Target, NAD kinase (nadK) from Syntrophomonas wolfei subsp. wolfei: MKIILVNNRFKENTEKKAQEIAGQLSALNVEVIIDNGLDEPYAGTVDFIMVLGGDGTMLRAARRYGQRAIPVLGVNMGTVGFLSNIEINELAEYLPLILREEYSLEARMMLEVAVFQQQSLLTRVFCLNELLLRSNSPRMLSFALEISGQKLEPYRGDGLIVSTTTGSTAYSLSAGGPIADPQLDAFIVTPVASHIINKRPLVVSPEREISLHLLEEREAIIGIDGQIKMDFGAENRVLIKRAPHPLLMVNLKAKPFFTSIDRSLQRQ

Starting antibody Fv: VH: QVQLVESGGGVVQPGRSLRLSCTASGFTFSNFGVHWVRQAPGKGLEWVAAISYEGSNKYYAESVKGRFTISRDNSKNILFLQMDSLRLEDTAVYYCAKDQLWFGRSSYGMDVWGQGTLVTFSS VL: DIQMTQSPSSVSASVGDRVTITCRASQGISSWLAWYQQKPGKAPKLLIYAARSLQSGVPSRFSGSGSGSDFTLTISSLQPEDFATYYCQQANSYPLTFGGGTKVEHK

Computed backbone of the complex, before any changes:
Amino acid sequence: MKIILVNNRFKENTEKKAQEIAGQLSALNVEVIIDNGLDEPYAGTVDFIMVLGGDGTMLRAARRYGQRAIPVLGVNMGTVGFLSNIEINELAEYLPLILREEYSLEARMMLEVAVFQQQSLLTRVFCLNELLLRSNSPRMLSFALEISGQKLEPYRGDGLIVSTTTGSTAYSLSAGGPIADPQLDAFIVTPVASHIINKRPLVVSPEREISLHLLEEREAIIGIDGQIKMDFGAENRVLIKRAPHPLLMVNLKAKPFFTSIDRSLQRQ
Amino acid sequence: QVQLVESGGGVVQPGRSLRLSCTASGFTFSNFGVHWVRQAPGKGLEWVAAISYEGSNKYYAESVKGRFTISRDNSKNILFLQMDSLRLEDTAVYYCAKDQLWFGRSSYGMDVWGQGTLVTFSS
Amino acid sequence: DIQMTQSPSSVSASVGDRVTITCRASQGISSWLAWYQQKPGKAPKLLIYAARSLQSGVPSRFSGSGSGSDFTLTISSLQPEDFATYYCQQANSYPLTFGGGTKVEHK
């Protein structure tokens, strides 16, 4: 059995704990690959991914590995979020179940984001929470949103968020979007400080294609999961689809989403 | 340079068929929707048909629906218009035109046009 | 089909004049309107898209305005090369439709 152990190198406690867990797994004849974010994603075959840390570490793991159909377990290291399933002090209890593959999987929709410069693909990324388009100056953006060939009235304002239902509790929520059940597949399209009175958040079928481009030359930024940023201008376009594969989240311990909302949001 | 060149126009008899071609160069043809637009002598512009960048969506003016078929070959950078059951009112210069936005499924304006090919009738 | 009514059908003007051309859609088309210029024997040239966005390489004396169903193309100071026929075109929905054209000719 081969496992990737994902941690955040900038948190010393997670690095030491990752080495301890790797040692315990090696003693059980489990091969461990540590991914602390410094190196390229491991390209070889693996059976399981264990994420040590909060939602931010899970987001990085999802971007790196989420399209590979590998079970991913979130292990909380002290601060409860939306994406962890068990606590670090419970790992020893659940480790036999992990090794025997006695767990269920919950599918979480991801976005496939393709960014173009003129006619050329600049980058393709997959993300778990959201794409953010925002102004990078005091001036408003004027931009076009198209949903499956259907052009909406042009947007004017600070920007736009396209999120998954998992991302509904992230930036989309702060911008006025709804909390969505993460078991649903949908896009949530949330305007950011719109000057157009009738621009409300939209809930959109995951079968739709979404595109964005600027209608005027302005300095803008594309943000991905709040962790990747890239410049965006009048010669760029972004296309957004449901990713080919969902993130497969491991469920070892029941974690009721609706009764835990307030506790999880306190971390925001 | 970015270029569209139409061919296949000529003199035909009513009720016959004709196939127009448009060859694209200087840009990635498969990234763009493309259109046929016609102009009768001394008259205004009339949109005829469009096809999406991947070829899956086809649209027609009511005046040609059922008689004309738009298609594309992205491997050869060619747009086609098959015109069947031709009528005297189909007399026009036929232009091909590229839509300006890559990977768009709707129109944002036609930024590159060919010089056109003339379709006329003999008695 | 969305009908596009363009007026006037012709304008006699002199170099330096301000020229205004209007276009009305039979139903709302948001801001999805394009303007083209055509000279005799030539293909049309895109001037403006999305009602007000100036195409690259088009002189700034051309401007577009309007939304919904009423749109205007303005040439702020007519130049000798601007004598041509101008067409509006709705790009809101298929089938696409053009206005009847406005010929701007030398007085």

The site considered here spans strands and loops, mixing hydrophobic residues such as Phe116 and Leu239 with charged ones such as Glu146, Lys151 and Arg237. Binder residues carry H: or L: for the heavy or light chain, each numbered sequentially, and target residues have no prefix. All structures and outcomes are computed, not measured.

The starting design has no reliable pose, so its contacts are unknown. Should we worry that H:R105L, H:Y108W, L:W32Y and L:A91W might harm binding?

No, predicted binding is equally poor either way. The mutant also finds no settled position, and the start remains the running best.

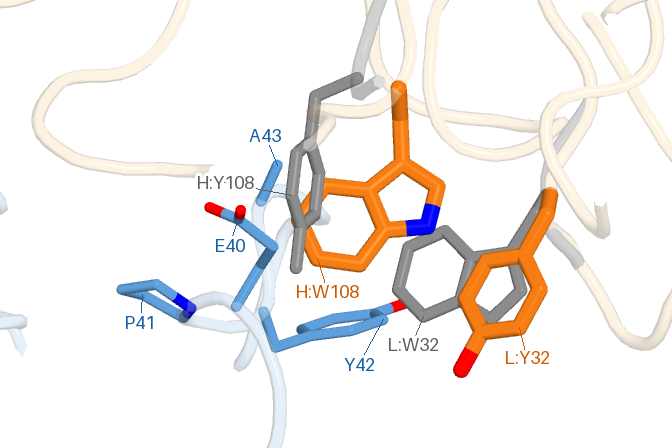
H:Y108W and L:W32Y near target Glu40 to Ala43, with the old binder overlaid on the new pose, old side chains gray, new ones orange and target residues blue. Throughout, dashed lines are the polar contacts of just the one model drawn; the discussion ignores those that don't recur across predictions.

Would H:V34M, H:Q100H, H:G104S, H:R105H and L:S53T help or hurt that same unplaced design?

They help greatly in the prediction, and this mutant becomes the running best. H:Ser104 hydrogen-bonds to Glu146 and L:Thr53 to the Leu215 backbone, while H:His105 grazes Glu146, Gly149 and Glu209. H:Met34 and H:His100 make no lasting contact. The new bonds may anchor the pose, but no single replacement can take the credit.

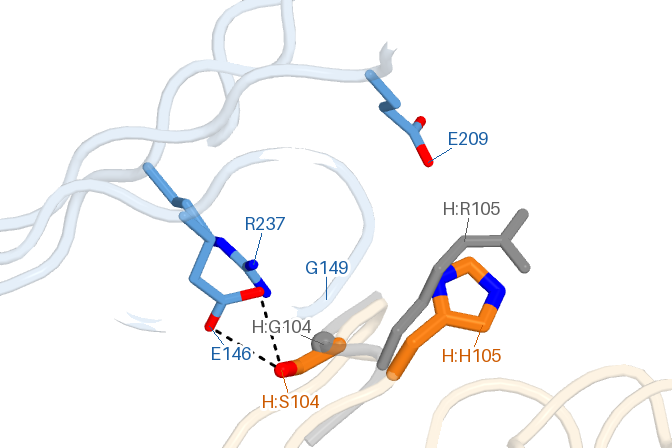
H:R105H and H:G104S with target Glu146, Gly149, Glu209 and Arg237.

H:His105 only brushes the target, and L:Gly28 has no stable contact. Are H:H105R and L:G28R likely to hurt?

Yes, predicted binding is far worse, and both are dropped. No dependable pose remains to show which arginine is responsible.

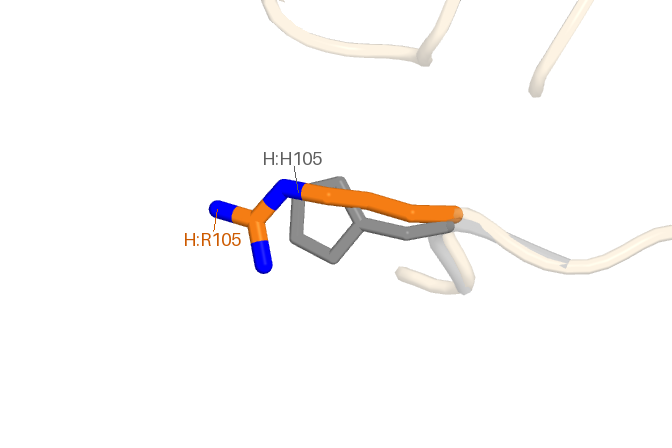
H:H105R, with the old binder overlaid on the new pose and no target residue close enough to draw.

H:Phe32 rests against Gln119, and the L:Ala91 backbone hydrogen-bonds to Lys151. Are H:F32Q and L:A91W cause for concern?

Yes, binding is predicted to worsen sharply, and the pair is discarded. The pose becomes uncertain, perhaps because glutamine gives up aromatic packing or because tryptophan crowds the space near Lys151.

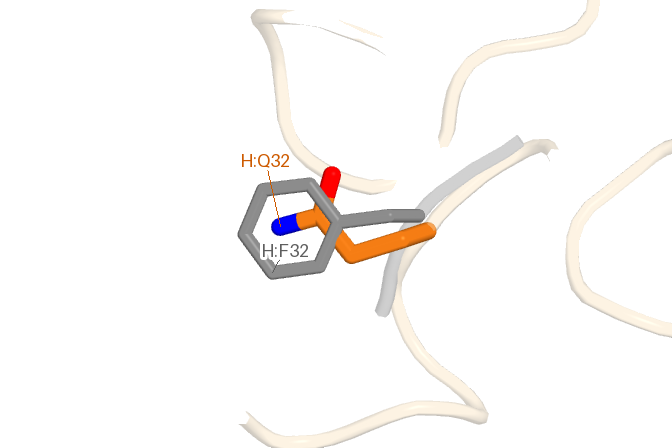
H:F32Q, with the old binder overlaid on the new pose and no target residue in range.

H:Tyr108 lies against Glu146, Lys151 and His213 and hydrogen-bonds to Glu146. Would H:Y108W help or hurt, paired with H:H105R at the lightly touching histidine?

Neither, really: predicted binding is about the same, and the running best stands. H:Arg105 forms a salt bridge with Glu209, while H:Trp108 adds packing against Ala144 but loses the Glu146 bond. These gains and losses may cancel.

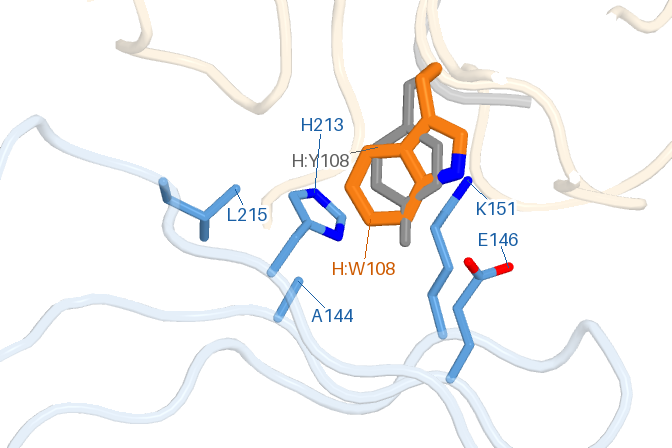
H:Y108W with target Ala144, Glu146, Lys151 and His213.

H:Ser56 makes no steady contact, and H:His105 skims Glu209. Is H:S56R together with H:H105R likely to weaken the interaction?

No, it is predicted to help slightly, and both are carried forward. H:Arg105 again pairs with Glu209, although H:Phe103 loses its backbone bond to Arg237. H:Arg56 does not engage the target, so the salt bridge is a plausible but unproven source of the gain.

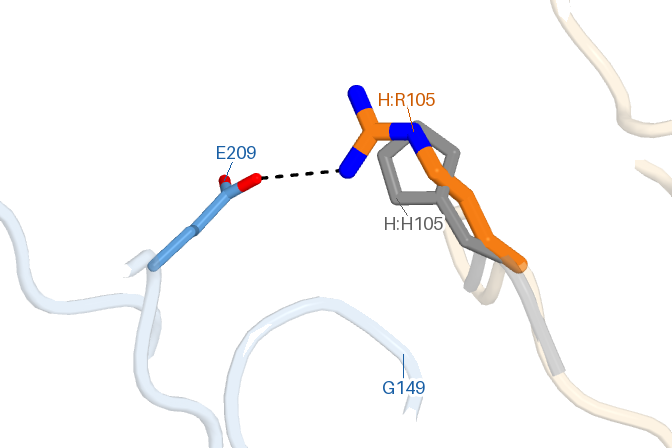
H:H105R with target Gly149 and Glu209.

H:Glu54 and H:Lys58 lack stable contacts, while L:Ser30 sits against Glu153. Should we worry about H:E54R, H:K58E and L:S30R?

No, they seem to leave modelled binding alone, and none is kept. L:Arg30 still meets Glu153 and adds a hydrogen bond to the Lys151 backbone. Among other shifts, H:Arg105 loses its salt bridge, which may offset that bond.

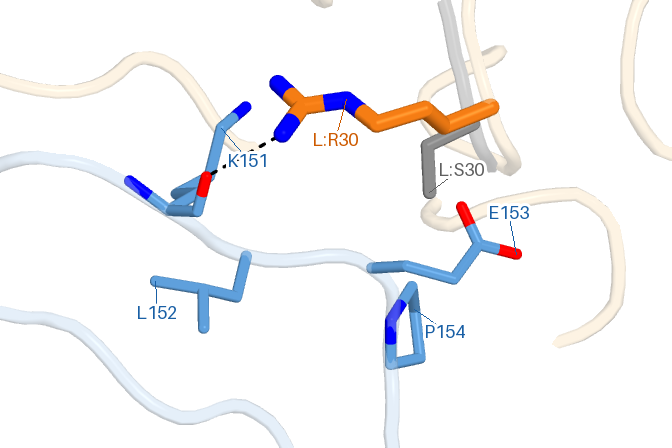
L:S30R with target Lys151, Leu152, Glu153 and Pro154.

H:Ser106 nestles against Lys151 and hydrogen-bonds to it. Would H:S106Y help or hurt?

It hurts predicted binding severely, so serine stays. The mutant has no trustworthy pose, which suggests that a large ring cannot fit where the short serine places its hydroxyl.

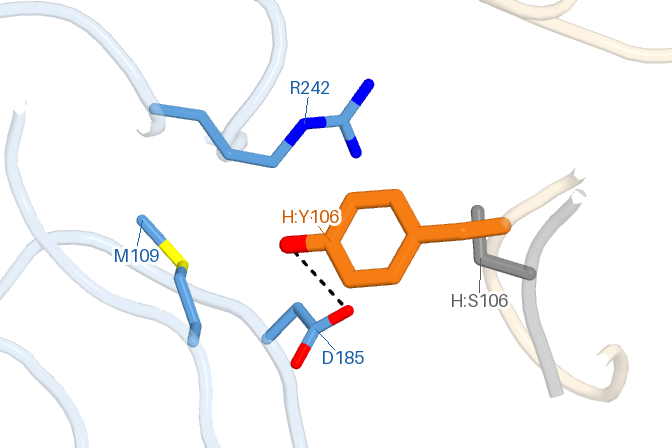
H:S106Y near target Met109, Asp185 and Arg242, with the old binder overlaid on the new pose.

H:Leu101 presses against His213 and Arg237, and L:Ser30 against Glu153. Are H:L101I and L:S30R likely to hurt?

No, they are expected to help, and this mutant becomes the running best. L:Arg30 again reaches the Lys151 backbone, and the neighbouring L:Ser31 backbone gains a bond to Glu153. H:Ile101 touches its two partners only lightly, so the light-chain replacement looks the likelier contributor.

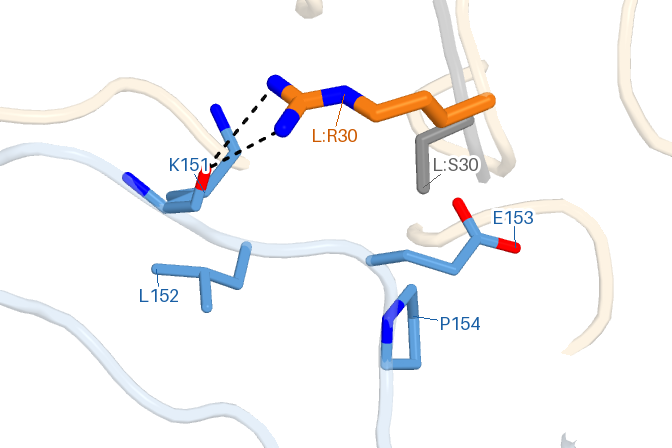
L:S30R beside target Lys151 to Pro154.

L:Arg30 now bonds to the Lys151 backbone and lies along Glu153. Is the reversal L:R30S anything to worry about?

Yes, binding is predicted to worsen, so arginine stays. L:Ser30 loses the backbone bond and merely grazes Glu153 and Pro154. This lone replacement shows that arginine contributes here, probably through its long reach and its positive charge beside Glu153.

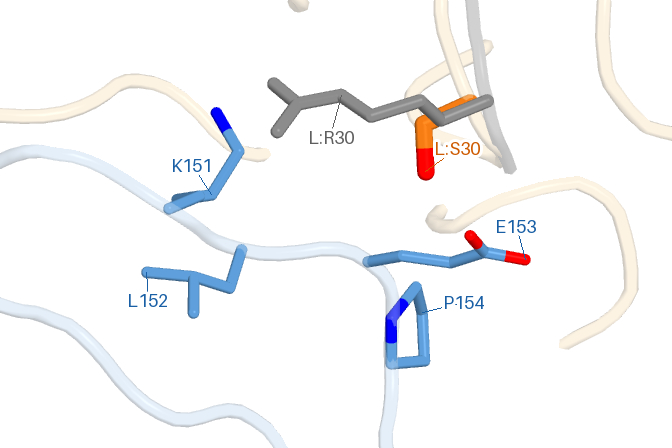
L:R30S beside target Lys151 to Pro154.

H:Trp102 lies against Phe116, Gln118, Gln119 and Arg237, and its backbone bonds to Arg237. Would H:W102N help or hurt?

It hurts greatly in the prediction and is rejected. H:Asn102 keeps the Arg237 bond and adds one to the Gln118 backbone, but the ring's packing disappears. A polar contact apparently cannot replace that broad surface.

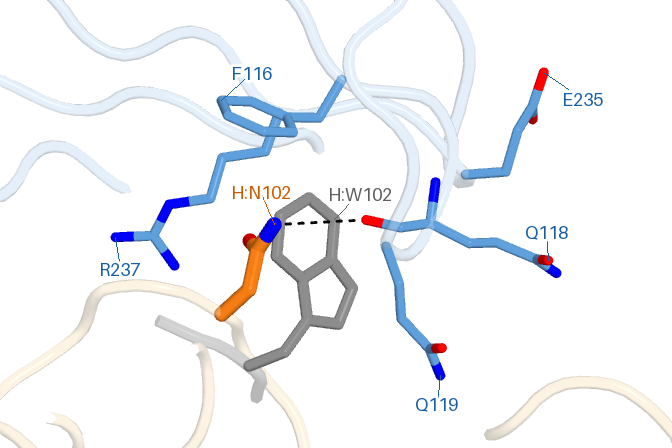
H:W102N with target Phe116, Gln118, Gln119, Glu235 and Arg237.

H:Trp102 covers that same patch, while H:Arg56 has no lasting contact. Are H:R56S and H:W102Y likely to hurt?

No, predicted binding improves, and both enter the running best. H:Tyr102 preserves the packing and the Arg237 bond while hydrogen-bonding to the backbones of Gln118 and Glu235. Nearby, H:Phe103 gains contact with Leu239. A ring bearing a hydroxyl probably suits this partly polar patch, though the two replacements are not tested separately.

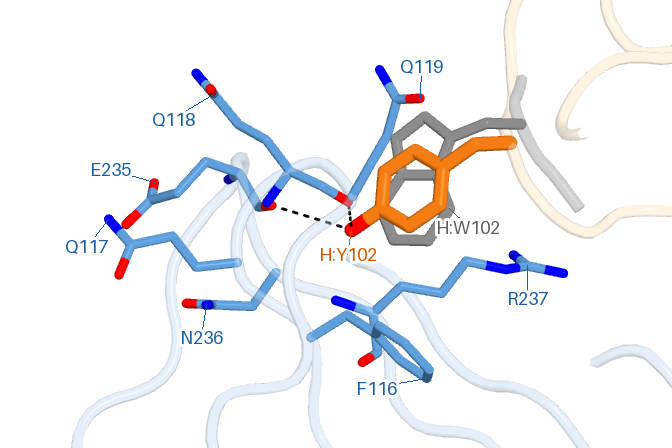
H:W102Y with target Phe116, Gln118, Gln119, Glu235 and Arg237.

H:Ile101 leans on His213 and Arg237, and L:Thr53 bonds to the Leu215 backbone. Should H:I101D and L:T53I concern us?

Yes, binding is predicted to be far worse, and neither is kept. H:Asp101 gains a hydrogen bond to His213 and a salt bridge with Arg237. However, L:Ile53 trades its bond for packing against Leu215 and Glu216, and H:Tyr102 loses contact with Phe116 and Gln119. Those losses, or the cost of burying a charge, may outweigh the gains.

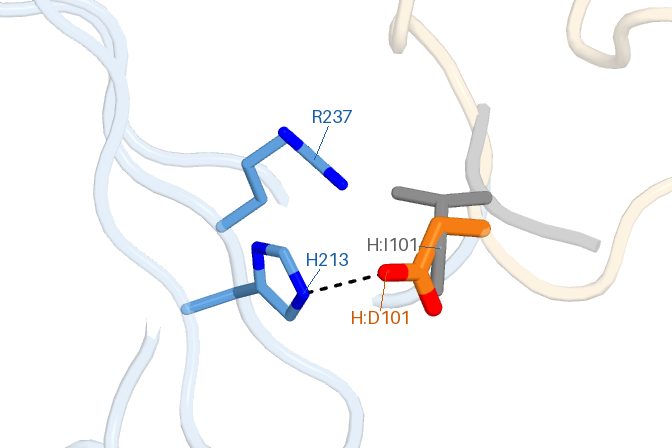
H:I101D with target His213 and Arg237.

H:Tyr102 packs and bonds around Gln118 and Arg237, as H:Tyr108 does around Glu146. Would H:Y102H and H:Y108L help or hurt?

They hurt predicted binding badly, and the running best is unchanged. No reliable pose survives. Losing both tyrosines plausibly removes two anchors, but their shares cannot be separated.

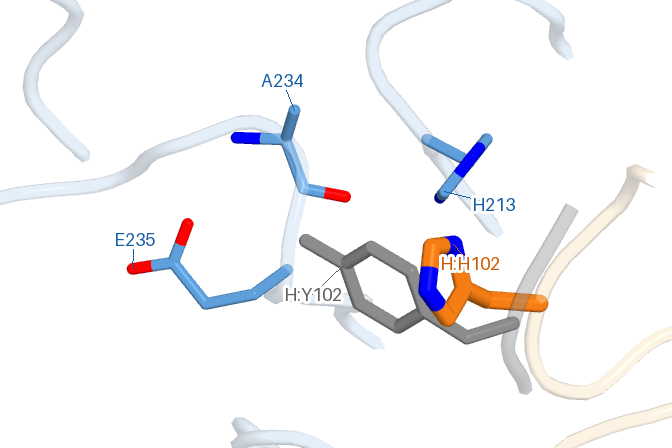
H:Y102H near target His213, Ala234 and Glu235, with the old binder overlaid on the new pose.

The overall best is the mutant that brings in H:R56S and H:W102Y: VH: QVQLVESGGGVVQPGRSLRLSCTASGFTFSNFGMHWVRQAPGKGLEWVAAISYEGSNKYYAESVKGRFTISRDNSKNILFLQMDSLRLEDTAVYYCAKDHIYFSRSSYGMDVWGQGTLVTFSS VL: DIQMTQSPSSVSASVGDRVTITCRASQGIRSWLAWYQQKPGKAPKLLIYAARTLQSGVPSRFSGSGSGSDFTLTISSLQPEDFATYYCQQANSYPLTFGGGTKVEHK

It differs from the start by H:V34M, H:Q100H, H:L101I, H:W102Y, H:G104S, L:S30R and L:S53T. Its predicted binding is far better, with moderate confidence in the modelled interface.

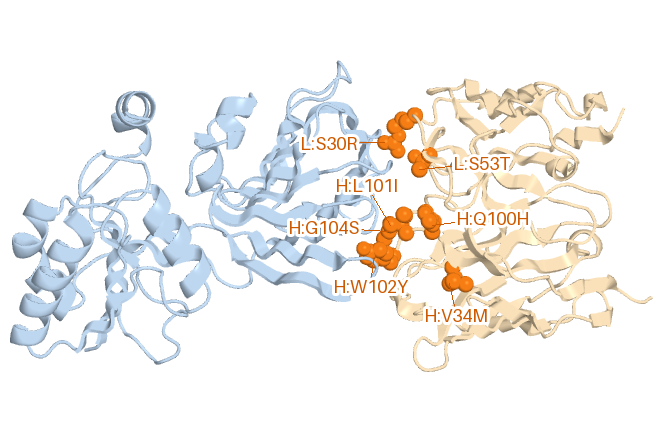
The final complex, with the target pale blue, the binder pale orange and side chains that differ from the start as orange spheres.

Against this target, the predictions favor an interface led by CDR-H3. It has hydrophobic H:Ile101 against His213 and Arg237, aromatic H:Tyr102 and H:Phe103 by Phe116, and another aromatic, H:Tyr108, by Glu146 and Lys151. Small H:Ser104 and H:Ser106 supply hydrogen bonds, while H:Arg105 beside Glu209 seems a modest benefit at most. In the light chain, the predictions favor long, positive L:Arg30 near Glu153, in a design where L:Trp32 covers Lys151 and Pro154 and the polar L:Thr53 bonds to Leu215.

They disfavor bulk in place of H:Ser106 and small polar residues in place of H:Tyr102 or L:Arg30. Less certainly, because the evidence comes from paired replacements, they also warn against L:G28R, H:F32Q, L:A91W, H:I101D, L:T53I, H:Y102H and H:Y108L.